# Designing a nanobody against a Flavobacterium DUF4833 domain-containing protein

Target sequence: MAQKDCNAYRNGKFKLVDAASKTTYLIERKGKLQTESIVGTSDKLDFIVNWIDDCTYSLTPTPKTQEFLKSDLVVYTKIIGINAKELVLVTYIKDVPNSEIEMKVQIID

Starting nanobody, numbered sequentially along the chain: QVQLQESGGGLVQAGGSLRLSCAASGNIFLLAYMGWYRQAPGKEREFVAAIDMRGNTDYADSVKGRFTISRDNAKNTVYLQMNSLKPEDTAVYYCASGDGSYWGQGTQVTVSS

Predicted starting complex, target first:
């Protein structure tokens, strides 16, 4: 595990391959906006990014994304690992036990 | 895209019980609000029950008091406990996520009189 310098990744482009669903997600974080898209579809989810500490941010769905998801739940993400090729993330929902999910995203720009 | 796999359907006598399961995988946001719909032959698909990640539930009036939705967030699995089943509950039951844009293949529930 490289020492965490999370500030370098406040902006960027990332790829998540979910092997179980055989789905590739493209993630772009730029300023206070994160856009997630599913390769091969027109689905696009927009989130408002709020950084809570150097390595932790929340994602709040925009009103349009809330309608699509039927949810206004805010997801918190903590960067727990960084190397040249990927970020290791933990996502969770505040005050919901057993909501933590660890994932790895490839850094693509 | 979300993968949703229903199981637990079958044939049961009126007054009996069945427990449906929906194993889900995919983007956490798409799985934040999940539920069950059903469709009987010749009828429109109708809402049955839904649950969010905080455990807030919603039910169609026709199933309140008889059906209970629950979820296990660690397994991304949603359950529908169906008690006091009636022949009118006969339908294909579909697990769904979000606004209903993603759903599984369905599981048949048949309640004999």
């Amino acid at each position: 595990m490289a020492q965490k310098d999370c500030n370098a990744y406040r902006n960027g482009k990332f790829k998540l391959v979910d092997a179980a669903s055989k789905t590739t997600y493209l993630i772009e974080r730029k300023g206070k906006l994160q856009t997630e898209s599913i390769v091969g579809t027109s689905d696009k989810l927009d989130f408002i990014v709020n950084w809570i500490d150097d390595c932790t941010y929340s994602l709040t769905p925009t009103p349009k994304t809330q309608e699509f998801l039927k949810s206004d739940l805010v997801v918190y993400t903590k960067i727990i690992g960084i190397n040249a090729k990927e970020l290791v993330l933990v996502t969770y929902i505040k005050d919901v036990p057993n909501s933590e999910i660890e994932m790895k995203v490839q850094i693509i720009d | 895209q979300v993968q949703l796999q229903e199981s637990g359907g079958g044939l049961v006598q009126a007054g009996g019980s069945l427990r449906l399961s929906c194993a889900a995988s995919g983007n956490i946001f798409l799985l934040a609000y999940m539920g069950w719909y059903r469709q009987a032959p010749g009828k429109e698909r109708e809402f049955v029950a839904a649950i969010d990640m905080r455990g807030n539930t919603d039910y169609a009036d026709s199933v309140k008091g008889r059906f209970t939705i629950s979820r296990d967030n660690a397994k991304n699995t949603v359950y529908l406990q169906m008690n006091s089943l009636k022949p009118e509950d006969t339908a294909v039951y579909y697990c769904a996520s979000g606004d209903g844009s993603y759903w599984g293949q369905g599981t048949q529930v048949t309640v004999s009189s």

Every structure and outcome here is computed, and none is a laboratory measurement.

## 1. G26Y and Y33P

Would swapping the starting design for this candidate improve predicted binding?

Prediction: No, a setback. In CDR1, G26 grazes target D18 and Y25, while Y33 rests against target K70. The candidate has no reliable pose. Tyrosine's bulk or proline's rigidity could disturb the loop, but the pair cannot be separated.

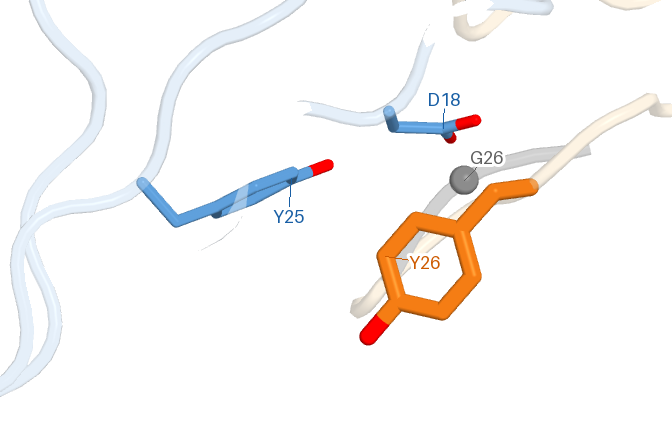
G26Y laid onto the earlier pose near target D18 and Y25, with the old side chain gray, the new orange and target residues blue. Here and below, any dashes link polar atoms that lie close in one sampled model; the description keeps to bonds found in a majority of the models.

## 2. F29Y

Does F29Y favor or disfavor modelled binding?

Prediction: It favors binding and is carried forward. This CDR1 ring sits among target F47, L59, L69 and V75. Tyrosine keeps those contacts and hydrogen-bonds to target E36, so its hydroxyl seems to suit a greasy pocket with a polar edge.

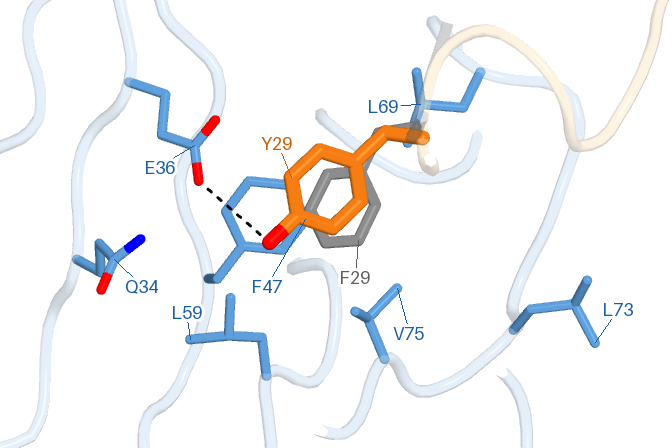
F29Y among target E36, F47, L59, L69 and V75.

## 3. Y33R

Is the Y33R candidate a better predicted binder than the best design so far?

Prediction: No, they are on par, and Y33 stays. Arginine lies against target K70 as tyrosine does, despite the like charges. Binder L31 gains contact with target I101, but binder Y102 loses target D43 and F68.

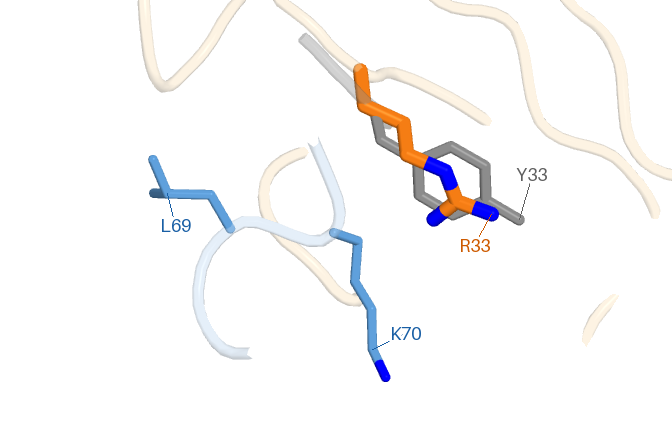
Y33R beside target L69 and K70.

## 4. R54L

What happens to predicted affinity when R54L is introduced?

Prediction: It falls sharply. In CDR2, R54 lies against L73 and V96 in the target's loops. Leucine might seem suited to these nonpolar neighbors, yet no dependable pose emerges. Arginine's reach or charge may matter.

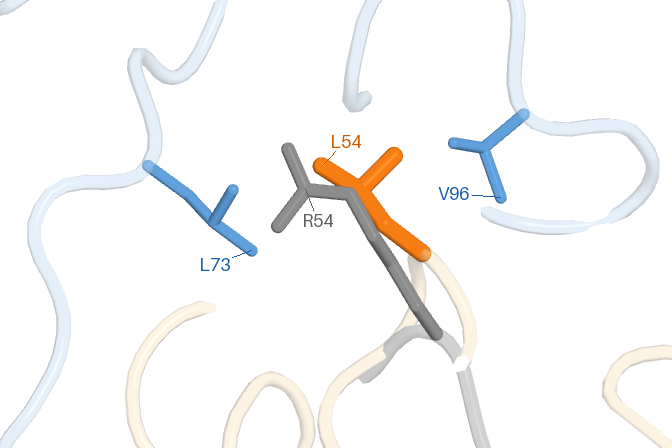
R54L near target L73 and V96.

## 5. N27L

Is the N27L candidate expected to improve on the best design so far?

Prediction: Yes, and the mutation is kept. This CDR1 position trades a hydrogen bond to target E36 for packing against L16, Y25 and M103 on the target's strands. Covering that nonpolar patch apparently outweighs the lost bond.

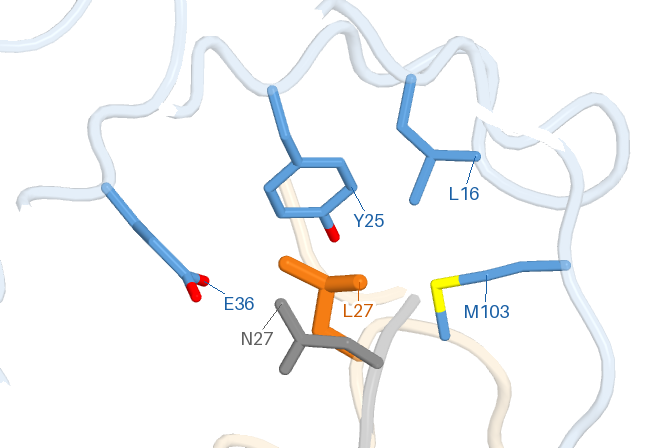
N27L with target L16, Y25, E36 and M103.

## 6. G98R

What is the verdict on G98R?

Prediction: Strongly detrimental. G98 in CDR3 only brushes target F68, L69 and K70, and with arginine the model cannot place the binder confidently. A long, positive side chain may be crowded here or repelled by the lysine.

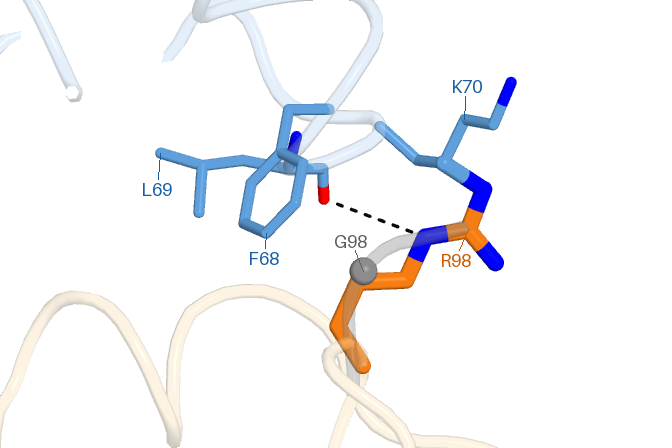
G98R near target F68, L69 and K70.

## 7. Y29F

Would adopting Y29F improve predicted binding?

Prediction: No, a large setback. Binder Y29 hydrogen-bonds to target E36 and nestles against F47 and L69; without its hydroxyl, the pose becomes uncertain. The starting design tolerates phenylalanine, but there binder N27 bonds to E36. With L27 in place, this reversal may leave the acid without a partner.

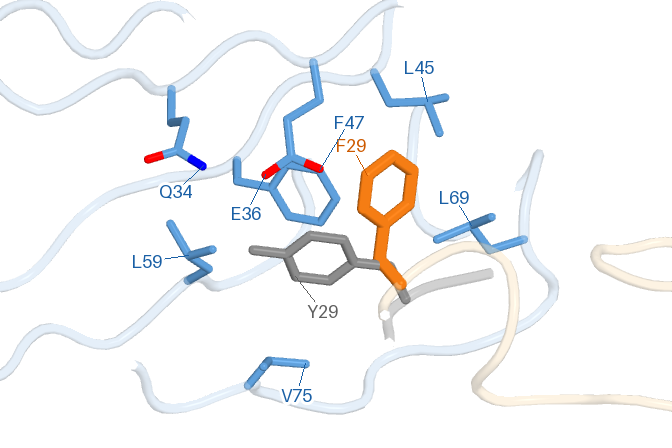
Y29F among target E36, F47 and L69.

## 8. M53I and S101D

Do these mutations together favor or disfavor modelled binding?

Prediction: They disfavor it. In CDR2, isoleucine turns a light touch on target I93 into firmer packing. In CDR3, aspartate loosens serine's contact with target F68. Binder L27 also loses target L16 and M103, and binder Y33 loses target K70. Neither mutation can be blamed alone.

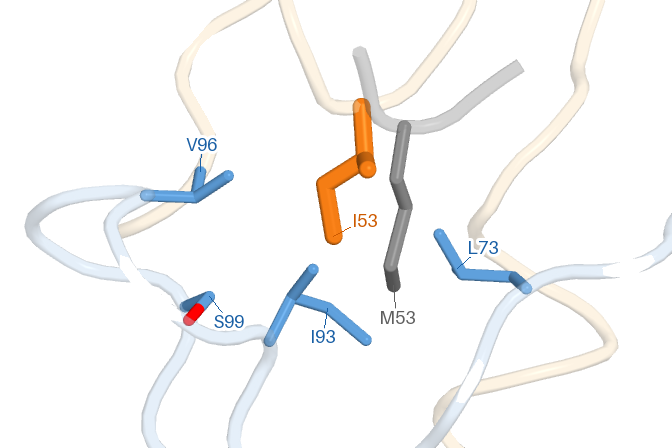
M53I near target L73, I93, V96 and S99.

## 9. L30V

Does L30V make a better predicted binder than the best design so far?

Prediction: No, a poorer one. L30 in CDR1 leans on target Y25, whereas valine holds no lasting contact, probably because it is too short. Binder L27 also slips off target M103, and binder D99 off target K70.

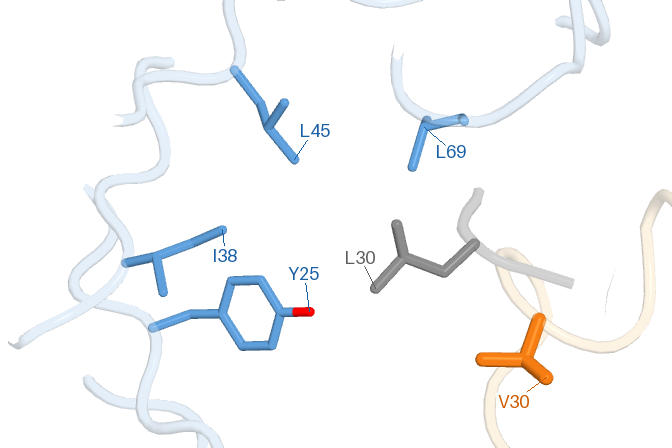
L30V near target Y25, I38, L45 and L69.

## 10. Y29R

How does predicted affinity respond to Y29R?

Prediction: It drops steeply, with no trustworthy pose. Arginine could in principle pair with target E36, as binder Y29 does. It likely fails to replace the ring against target F47 and L69, and brings charge into a largely hydrophobic pocket.

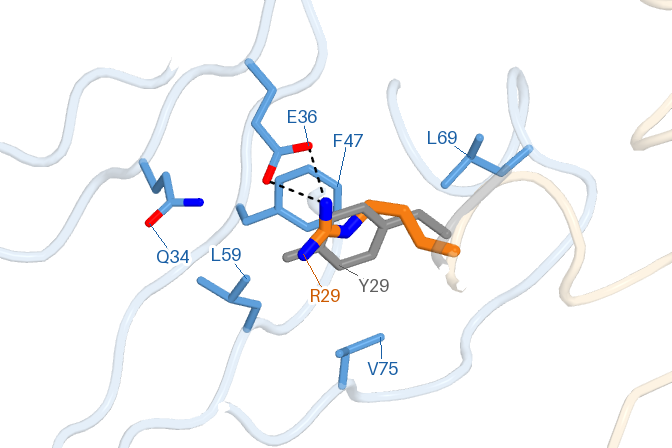
Y29R among target E36, F47, L59, L69 and V75.

## 11. I28Q

Is I28Q expected to be an improvement on the best design so far?

Prediction: No, a step backward. I28 in CDR1 fits against target V75, T91, Y92, I93 and I101. Glutamine hydrogen-bonds to target T91 and the S99 backbone, but keeps packing only against I93 and I101. The new bonds apparently do not repay the lost hydrophobic fit.

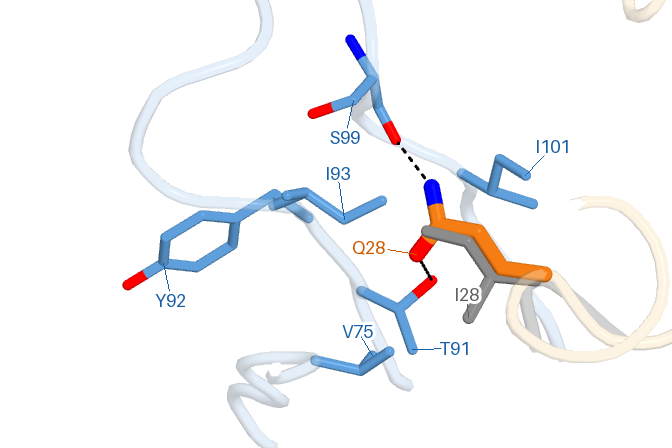
I28Q with target V75, T91, Y92, I93, S99 and I101.

## 12. R54D

What is the verdict on R54D?

Prediction: Highly detrimental. Binder R54 now hydrogen-bonds to the backbone of target K94 as well as touching L73 and V96. Aspartate, like leucine, yields no convincing pose. Both lack arginine's length and hydrogen-bond donors, which may explain their shared result.

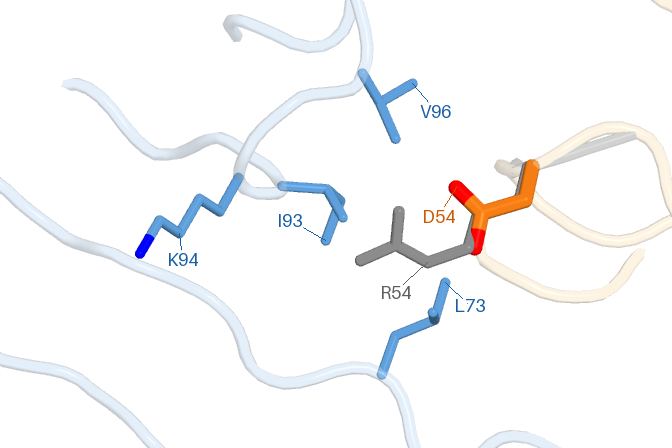
R54D laid onto the earlier pose near target L73, K94 and V96.

## 13. A32L

Would replacing the best design so far with the A32L candidate improve predicted binding?

Prediction: Yes, an improvement, and it is retained. A32 in CDR1 scarcely reaches target S71 and L73. Leucine settles against target S71 and I93, seemingly filling spare room between loops. Binder M53 also gains contact with target S99.

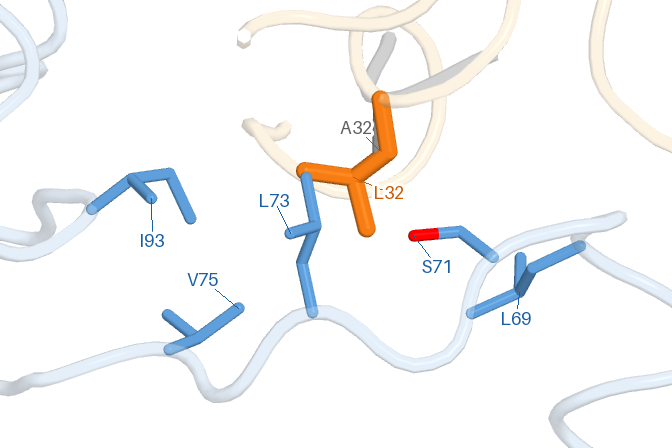
A32L with target S71, L73 and I93.

## 14. Y29V and Y33D

Does this pair favor or disfavor modelled binding?

Prediction: It strongly disfavors binding, leaving the pose unresolved. Valine removes the ring and hydroxyl that engage target E36, F47, L69 and V75, while aspartate replaces the ring against target K70. Earlier results make position 29 the likelier cause, though neither mutation is tested alone.

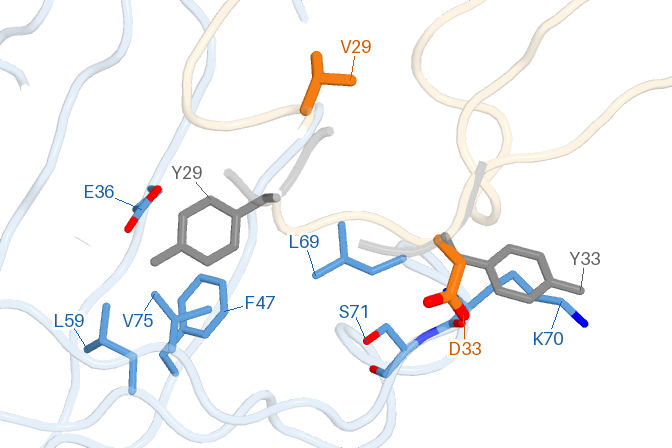
Y29V and Y33D laid onto the earlier pose near target E36, F47, L69 and K70.

## 15. G98R

With L32 now present, does G98R give a better predicted binder?

Prediction: No, a far poorer one. Glycine still skims target F68, L69 and K70, and arginine again gives no reliable pose. The added packing in CDR1 does not rescue this CDR3 mutation.

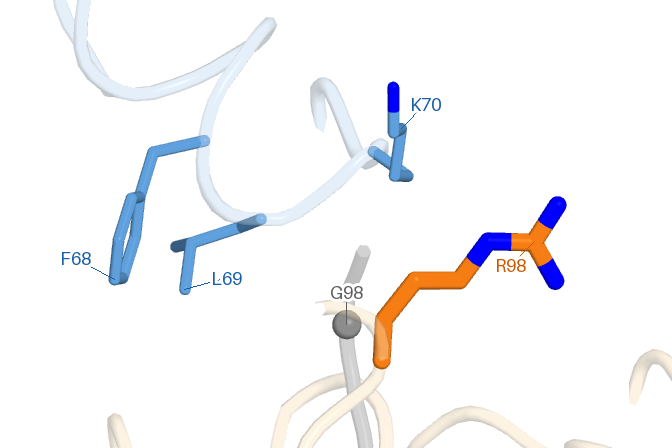
G98R beside target F68, L69 and K70.

## 16. L27I

What does L27I do to predicted affinity?

Prediction: It holds about steady, so L27 remains. Isoleucine keeps target Y25 and M103 but loses L16. This patch seems to tolerate a shift in side-chain branching.

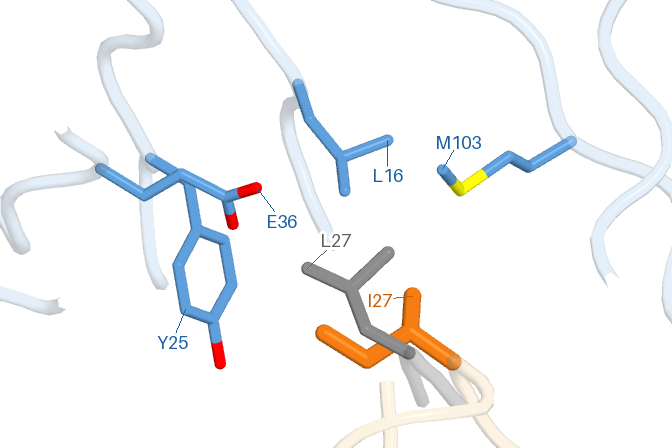
L27I with target L16, Y25 and M103.

## 17. Y102W

Is the Y102W candidate expected to surpass the best design so far?

Prediction: Yes, and it becomes the new best. In CDR3, tyrosine touches target F68 and hydrogen-bonds to D43. Tryptophan gives up that bond but covers both F68 and L69 on a target helix. Broader nonpolar contact plausibly accounts for the gain.

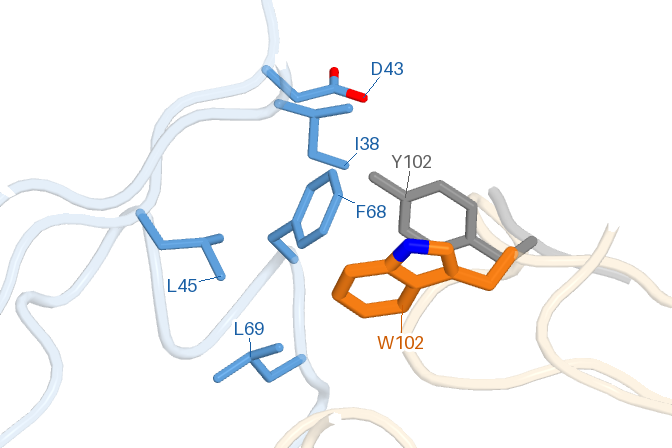
Y102W with target D43, F68 and L69.

## 18. G26N

What is the verdict on G26N?

Prediction: Severely detrimental. Glycine grazes target I101, asparagine grazes D18, I101 and M103, and binder W102 even gains a hydrogen bond to target D43. These contacts do not explain the decline. CDR1 may need a backbone shape that glycine adopts more easily.

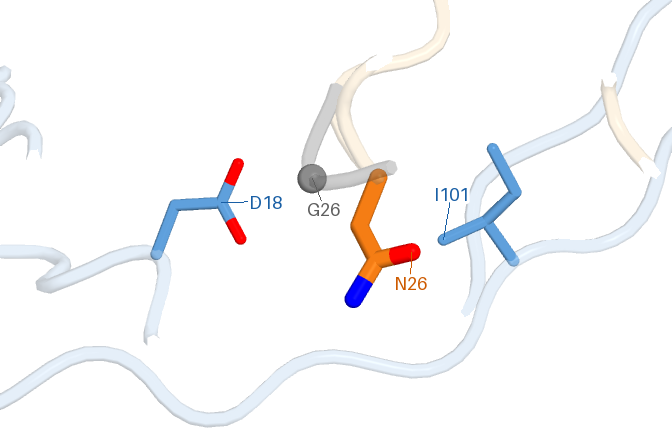
G26N near target D18 and I101.

## 19. L27R and D99E

Would taking both mutations improve predicted binding over the best design so far?

Prediction: Yes, an improvement, and both are kept. In CDR1, arginine preserves leucine's contacts with target L16, Y25 and M103 and adds a salt bridge to E36. In CDR3, glutamate keeps the backbone hydrogen bond to target F68 and forms a salt bridge with K70, though it no longer packs against F68. Both charges find partners, but their separate contributions are unknown.

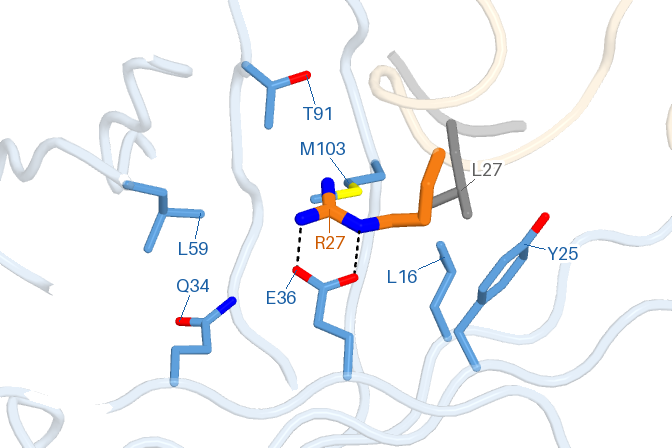
L27R with target L16, Y25, E36 and M103.

## What the predictions favor

The best design overall is candidate 19, which carries N27R, F29Y, A32L, D99E and Y102W relative to the start. Its modelled interface is confident, and it is predicted to bind far better than the starting design.

Final sequence: QVQLQESGGGLVQAGGSLRLSCAASGRIYLLLYMGWYRQAPGKEREFVAAIDMRGNTDYADSVKGRFTISRDNAKNTVYLQMNSLKPEDTAVYYCASGEGSWWGQGTQVTVSS

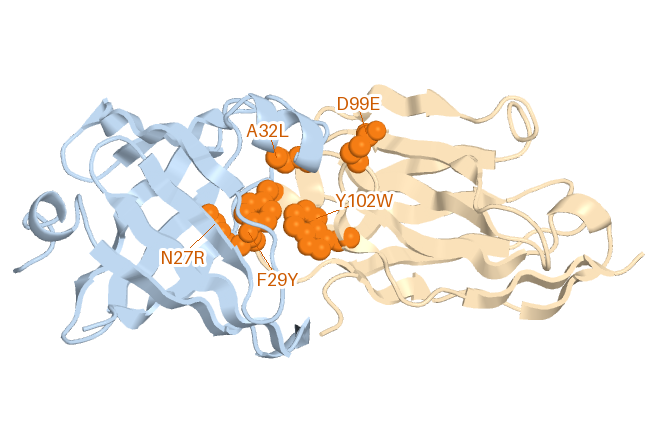
The final complex, with the target pale blue, the binder pale orange and side chains that differ from the start as orange spheres.

The predictions favor a hydrophobic interface led by CDR1, with polar partners at its edges. Binder position 29 wants tyrosine, with its ring against target F47 and L69 and its hydroxyl on E36. Position 28 prefers isoleucine to glutamine, and leucine suits positions 30 and 32. Position 27 needs a side chain that covers target Y25 and M103: leucine and isoleucine serve, as does arginine alongside binder E99.

In CDR3, tryptophan at 102 suits the target's F68 and L69 patch, while glutamate at 99, tested only with binder R27, pairs with target K70. In CDR2, arginine at 54 is best preserved, although it is not among the final design's main contacts.

The predictions argue against replacing the binder's glycines at 26 and 98, shortening L30, altering Y29, or trading the snug hydrophobic fit of I28 for hydrogen bonds.